# Side-chain replacements in a minibinder against a DUF559 domain-containing protein

The target was a DUF559 domain-containing protein from unclassified Spirochaetota.

Target sequence: MNSKIMSPKYVIELARKMRVELTIPESILWEQLKTKKMEGHRFRIQHPIHRYILDFYCHEKKLAIEIDGDIHKFRKDYDEYRDEYLKSAGITTIRFSNEDVISNIDYVLSEIRKYLTLIKP

Starting binder sequence: QSFEELLEEFVDKVFNLPDYQKQFILNLLEELVEIITGKEFDRDFYEELLEENKPEEFYEEILELYENFNEEDREIFREFLEEVIQ

This is the structural model for those sequences.
Amino acid sequence: MNSKIMSPKYVIELARKMRVELTIPESILWEQLKTKKMEGHRFRIQHPIHRYILDFYCHEKKLAIEIDGDIHKFRKDYDEYRDEYLKSAGITTIRFSNEDVISNIDYVLSEIRKYLTLIKP
Amino acid sequence: QSFEELLEEFVDKVFNLPDYQKQFILNLLEELVEIITGKEFDRDFYEELLEENKPEEFYEEILELYENFNEEDREIFREFLEEVIQ
């Protein structure tokens, strides 16, 4: 981890990802989180931090939400330092499977609300 | 192509994107401007301009940021706008 991972050139490279459509579970969850729908908290979708992109992120609570149907080592931005970095940055990460989001959205939302309540700014 | 013409194309593009892409571009704009200026970017303000469909005000705020960049940072910022427009 050298000086600055989030560089101007890297931000420009990330702009190419704008053209990738959301998966179905990502779309389902985003509809529930966008425009402060979750108890007035603002969530950001595909939030860049360091060398990683978080699926959803609430900066006020430093809460990251990841939808993960497969092993983390197959993600494009995975490396062995991801979880360590997020923890050191004070970011709480909760993870749901694709099936949780598609088939059990009420459970997903109840867990998110729980963490929003428990985490102090 | 002048910066003003490029910025107009960028603003037109962004205001016509699906919501999640608007949010992603806003995330990137925030990161880039904070890297360039070293100052906090008022993301909520710009997000509100998107939500309220105020492209002219969005344009003017970005132009004012750009006018305070040095030439190296201006070149980087133009490259970002070009990438989004593609």

All structures and effects on binding were computed, so they represent plausible estimates rather than measurements.

## Helix 2 and its flanking segments

The binder replacement p.Tyr20His altered a helix 2 residue that lay against target Glu21, Leu22 and Ile45. The predicted outcome for binding was essentially no change. Histidine retained the Leu22 and Ile45 contacts, suggesting that a smaller ring could serve here. The starting design remained the parent sequence, the best design so far and the basis for the next variant.

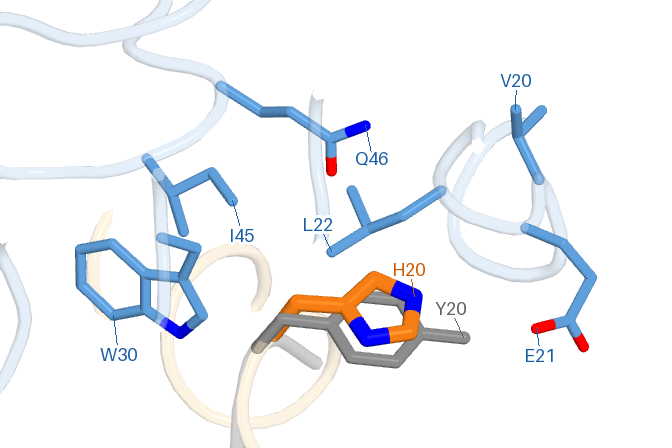
The p.Tyr20His site, with the old side chain in gray, the new one in orange and target residues, including Glu21, Leu22 and Ile45, in blue. Throughout, dashed lines are the polar contacts of just the one model drawn; a bond that most other predictions lack is treated as absent in the text.

In helix 3, p.Asp44Phe replaced an aspartate that formed a salt bridge with target Arg42. The predicted effect was weaker binding. Phenylalanine rested against Arg42, but nonpolar contact apparently could not compensate for the charge pair, and Asp44 was kept.

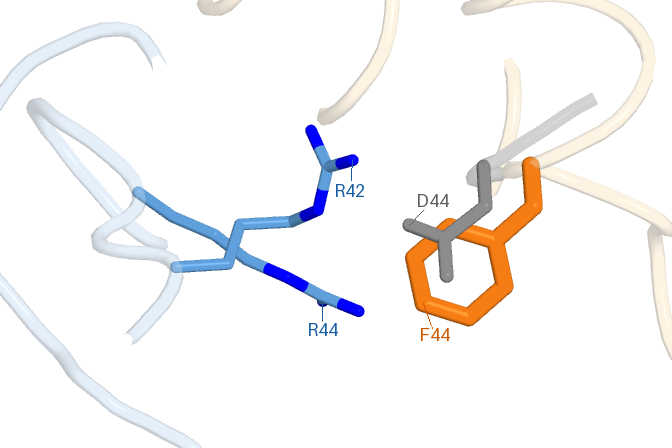
Binder p.Asp44Phe beside target Arg42 and Arg44.

The p.Glu31Asp variant shortened a helix 2 side chain that only grazed target Met6, Val11, His47 and Pro48. Predicted recognition of the target was about equal to that of the parent sequence. Aspartate formed a salt bridge with target Arg44, perhaps offset by lost contact between binder Ile35 and target Ser7. The replacement was not retained.

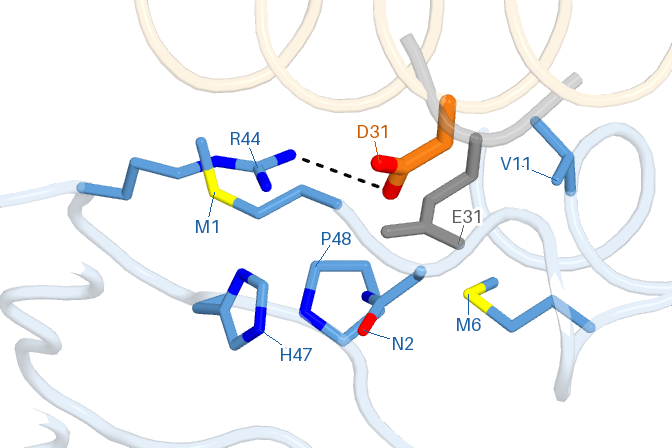
Binder p.Glu31Asp near target Met6, Arg44, His47 and Pro48.

In the loop preceding helix 2, p.Pro18Lys replaced a proline with no persistent target contact. The computed outcome for binding was an improvement. Lysine paired with target Glu21, and binder Leu17 came against target Met18, although binder Tyr20 lost its Glu21 contact. Both the salt bridge and a less constrained loop may have helped. Lys18 entered the parent sequence.

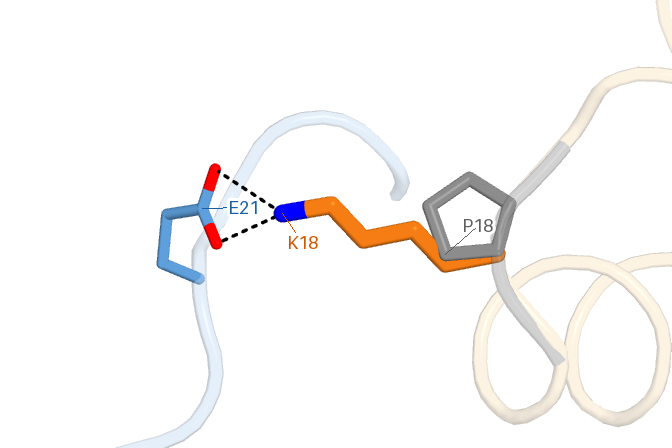
Binder p.Pro18Lys with target Glu21.

The p.Asn27Tyr variant changed a helix 2 residue that hydrogen-bonded to the backbone of target Ile45 and Gln46 and touched Pro48. Binding was predicted to become much weaker. Tyrosine contacted target Met6, His47 and Pro48, but the backbone bonds disappeared. A compact amide probably suited the polar backbone of this strand better than a bulky ring, and Asn27 stayed.

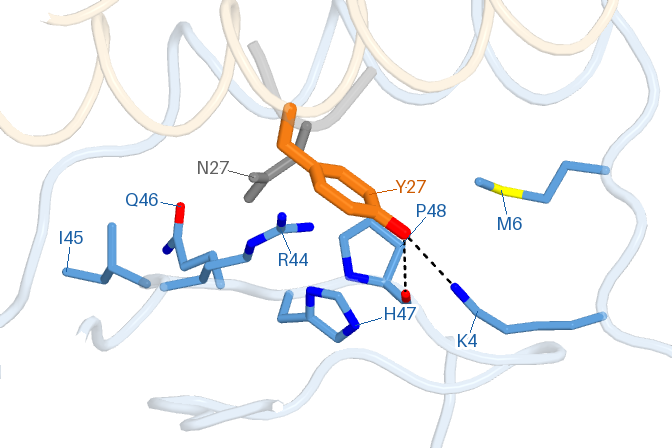
Binder p.Asn27Tyr beside target Met6, Ile45, Gln46, His47 and Pro48.

One helical turn away, p.Phe24Arg replaced a ring lying among target Leu14, Lys17, Met18 and Gln46. Modelled recognition roughly matched that of the parent sequence. Arginine stayed against Met18 and hydrogen-bonded to Gln46 and to the backbone of target Met18 and Val20. These gains may have been balanced by losses, including the bond from binder Gln21 to the Met18 backbone. Phe24 was kept.

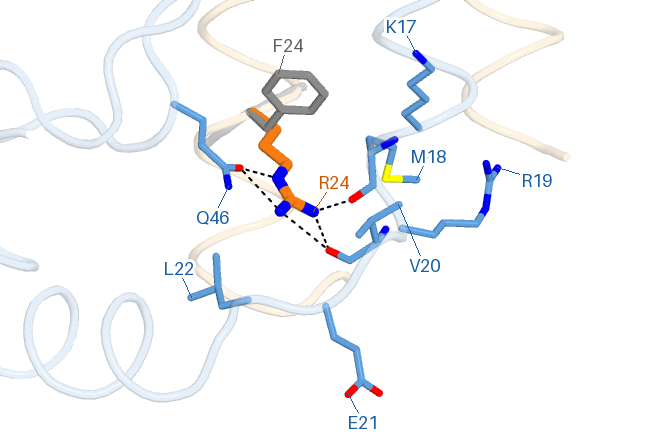
Binder p.Phe24Arg among target Lys17, Met18, Val20 and Gln46.

## Charged positions in helices 5, 1 and 3

In helix 5, p.Glu83Gln neutralized a residue that lay along target Ile12, Ala15 and Arg16 and formed a salt bridge with Arg16. The expected outcome for binding was no appreciable change. Glutamine lost the bridge but preserved the packing and gained a backbone hydrogen bond with target Arg19, suggesting that shape mattered more than charge here. The parent sequence was unchanged.

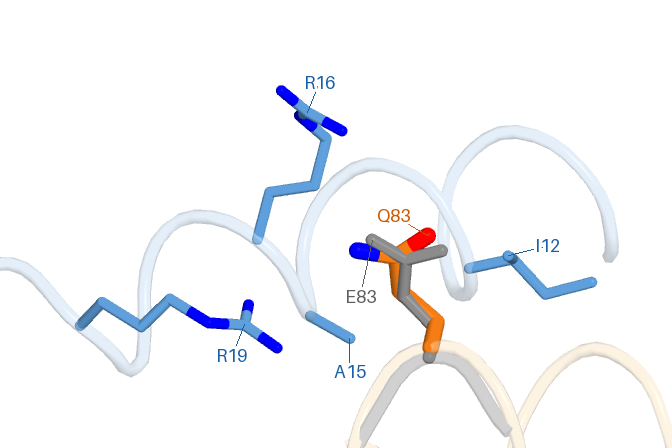
Binder p.Glu83Gln with target Ile12, Ala15, Arg16 and Arg19.

The p.Lys13Glu + p.Glu47Asp variant altered a helix 1 lysine that brushed target Met18 and a helix 3 glutamate paired with target Arg42. The modelled effect was stronger binding. Glu13 formed a salt bridge with target Arg19, while Asp47 maintained the pairing with Arg42. Binder Asp19 also gained a bridge to target Lys34, though it approached the like-charged target Glu31. Better charge matching was a plausible explanation, but neither replacement could be credited alone. Both were carried forward.

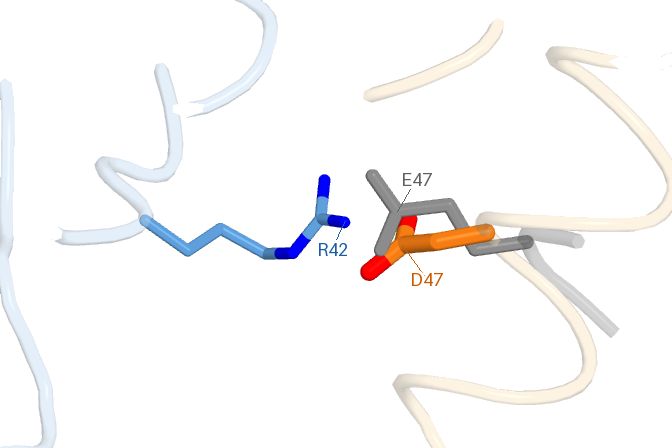
Binder p.Glu47Asp beside target Arg42.

Next, p.Asp47Ala removed the carboxylate that faced target Arg42 from this position. Predicted recognition was far poorer than in the parent sequence. Alanine scarcely reached Arg42, and the bridge between binder Asp19 and target Lys34 also disappeared. The arginine appeared to need an acidic partner here despite other acids nearby, and Asp47 was retained.

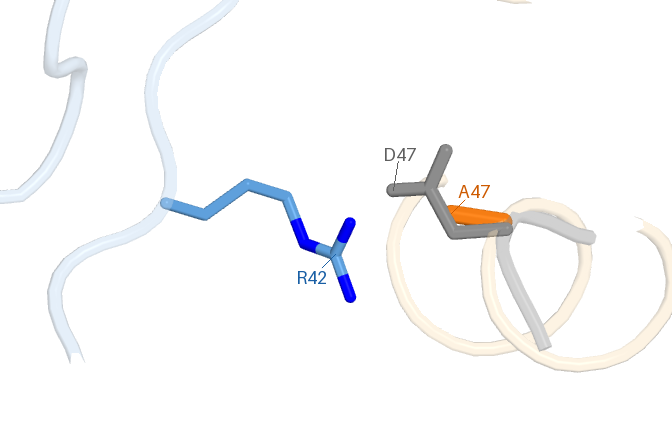
Binder p.Asp47Ala beside target Arg42.

## Contacts around target Glu21, Arg42 and Ile45

The p.Tyr20Ile variant replaced a ring that now touched target Glu21, Leu22, Trp30 and Ile45. The computed outcome for binding was a large decline. Isoleucine contacted target Val20, Leu22 and Ile45 but not Trp30, and binder Glu13 and Lys18 lost their salt bridges. Given the earlier tolerance of histidine, a flat ring seemed to fit better than a branched aliphatic group. Tyr20 stayed.

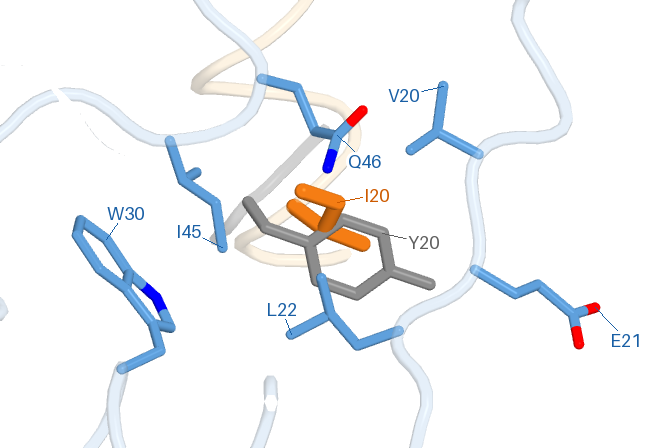
Binder p.Tyr20Ile among target Val20, Glu21, Leu22, Trp30 and Ile45.

The p.Lys18Pro + p.Asp47Glu variant restored the starting residues at positions bridged to target Glu21 and Arg42, respectively. Binding was expected to become much weaker. Proline made no lasting contact, whereas Glu47 still paired with Arg42, and binder Asp19 lost its bridge to target Lys34. The missing Glu21 interaction may have contributed, but its effect could not be separated from that of lengthening residue 47. Neither reversion was adopted.

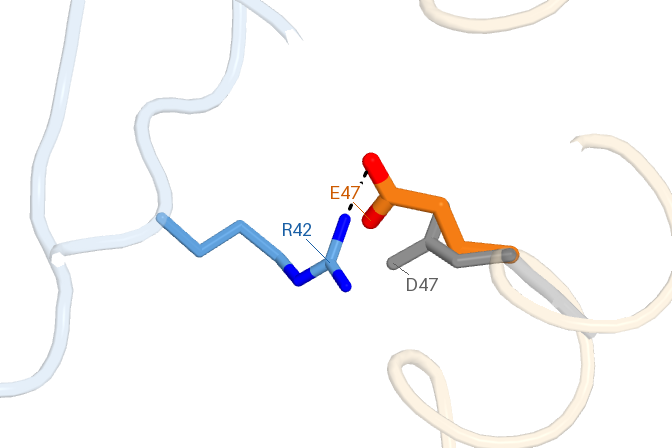
Binder p.Asp47Glu beside target Arg42.

With p.Asn27Trp, an indole replaced the amide that bonded to the backbone of target Ile45 and Gln46 beside Pro48. Computed recognition was far poorer than in the parent sequence. No reliable binding arrangement emerged, so new contacts could not explain the result. As with tyrosine, excess bulk and loss of the amide were plausible causes, and Asn27 remained.

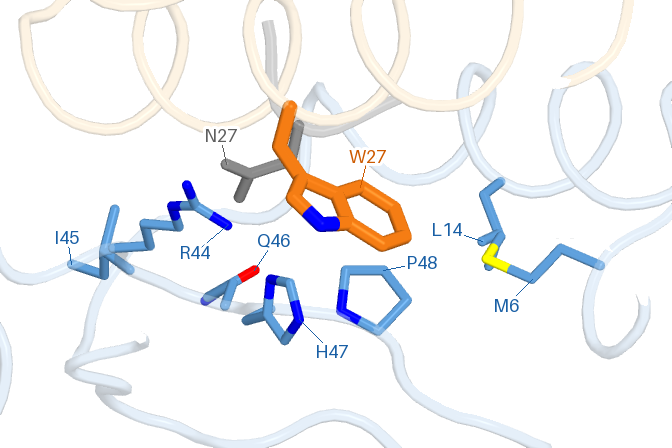
Binder p.Asn27Trp with target Ile45, Gln46, His47 and Pro48.

## The target's N-terminal helix and its Trp30 to Arg44 segment

In helix 5, p.Glu79Ile replaced a glutamate resting against target Ile12. The predicted outcome for binding was a steep decline. Isoleucine touched both Pro8 and Ile12 of the target, but binder Glu13 lost its bridge to target Arg19, and binder Asp19 its hydrogen bond to target Trp30. Other hydrogen bonds formed, so the contacts did not clearly explain the size of the effect. Glu79 was kept.

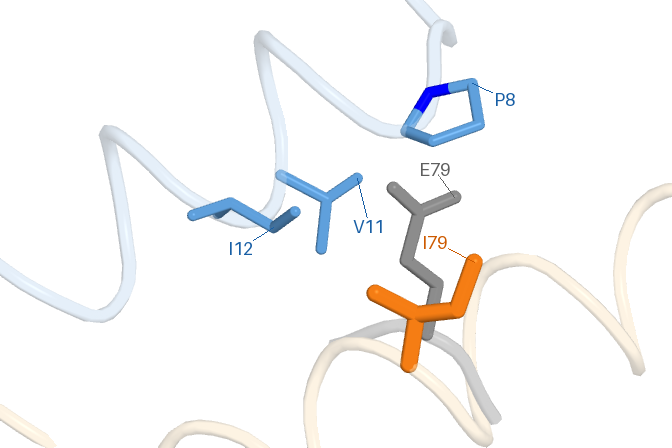
Binder p.Glu79Ile near target Pro8, Val11 and Ile12.

In helix 3, p.Arg43Tyr replaced an arginine that lay against the like-charged target Arg44. The computed effect was stronger binding. Tyrosine nestled against target Arg42 and Arg44, and binder Glu48 gained a salt bridge with Arg42. The replacement probably relieved repulsion while offering an aromatic surface, which generally suits arginine side chains. Tyr43 joined the parent sequence.

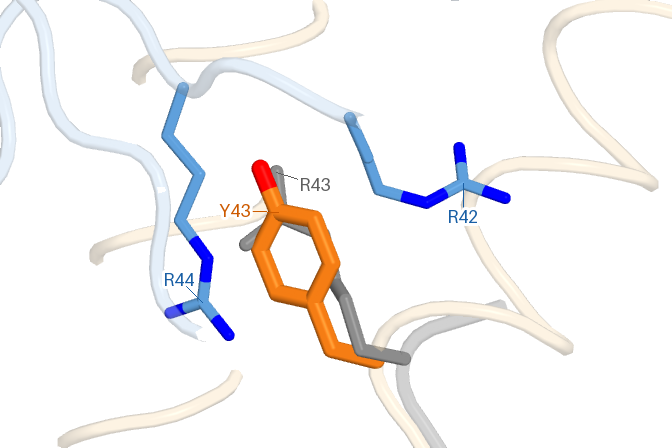
Binder p.Arg43Tyr with target Arg42 and Arg44.

The p.Glu83Tyr variant replaced the glutamate that spanned target Ile12, Ala15 and Arg16 and paired with the arginine. Modelled recognition was much poorer than in the parent sequence. Tyrosine touched Ile12 and hydrogen-bonded to Arg16 but lost Ala15, while binder Phe80 parted from target Val11. Because neutral glutamine had been tolerated, bulk seemed a likelier cause than lost charge. Glu83 was retained.

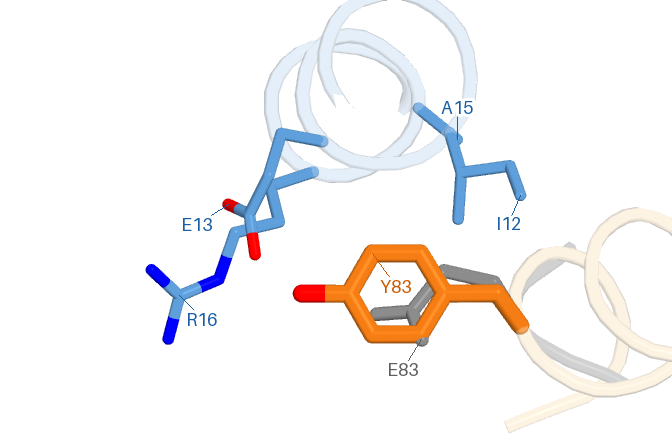
Binder p.Glu83Tyr beside target Ile12, Ala15 and Arg16.

The p.Phe24Ile variant replaced a ring now contacting target Leu14, Met18, Gln46 and Phe74. The expected outcome for binding was a decline. Isoleucine kept Met18 and Gln46 but reached neither Leu14 nor Phe74. Unlike the longer arginine, it offered no compensating hydrogen bonds, which may explain the difference. Phe24 remained.

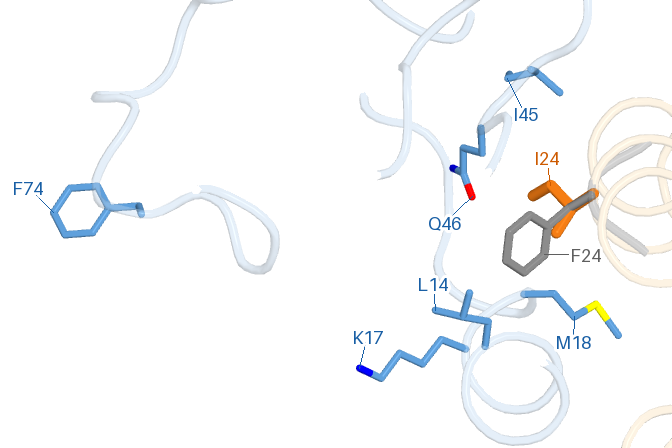
Binder p.Phe24Ile among target Leu14, Met18, Gln46 and Phe74.

At the start of helix 2, p.Asp19Ile replaced an aspartate that hydrogen-bonded to target Trp30, paired with Lys34 and lay near Glu31. Binding was predicted to become far weaker. Isoleucine only skimmed Trp30 and Lys34, suggesting that the polar interactions had outweighed any repulsion from target Glu31. Asp19 was kept.

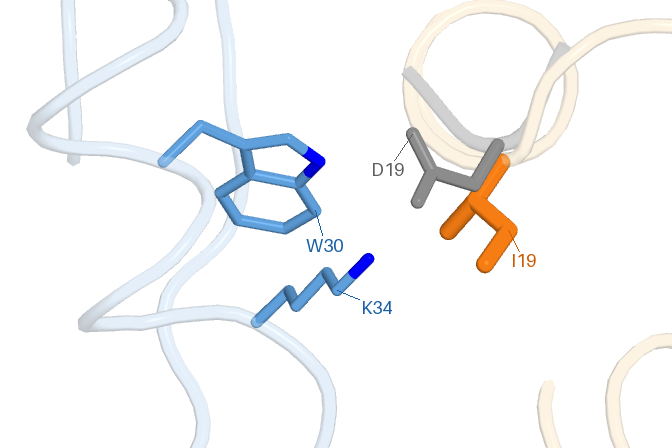
Binder p.Asp19Ile with target Trp30 and Lys34.

## The interface as a whole

The best design carried p.Lys13Glu + p.Pro18Lys + p.Arg43Tyr + p.Glu47Asp. It was predicted to bind far better than the starting design, with a confidently modelled interface.

Final binder sequence: QSFEELLEEFVDEVFNLKDYQKQFILNLLEELVEIITGKEFDYDFYDELLEENKPEEFYEEILELYENFNEEDREIFREFLEEVIQ

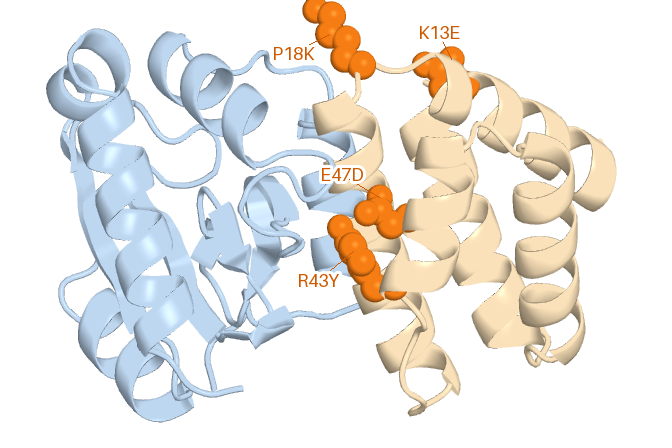
The final complex, with the target in pale blue, the binder in pale orange and side chains that differ from the start as orange spheres.

The predictions favored a binder anchored by helix 2, with an acid at position 19 for target Trp30 and Lys34, a flat ring at 20, a far-reaching side chain such as phenylalanine at 24, and a small amide at 27 for the target's strand backbone. Binder Leu28, Leu32, Ile35, Ile76 and Phe80 supplied nonpolar contacts around the target's N-terminal helix, although none was varied.

Around this core, the predictions favored complementary charge: acids at binder positions 44 and 47 facing target Arg42, tyrosine instead of arginine at 43, and lysine at 18 facing target Glu21. Glutamate at 13, facing target Arg19, was favored only as part of a joint replacement, and position 83 accepted glutamate or glutamine. The predictions argued against bulky rings at 27, 44 and 83, alanine at 47, and isoleucine at 19, 20, 24 and 79.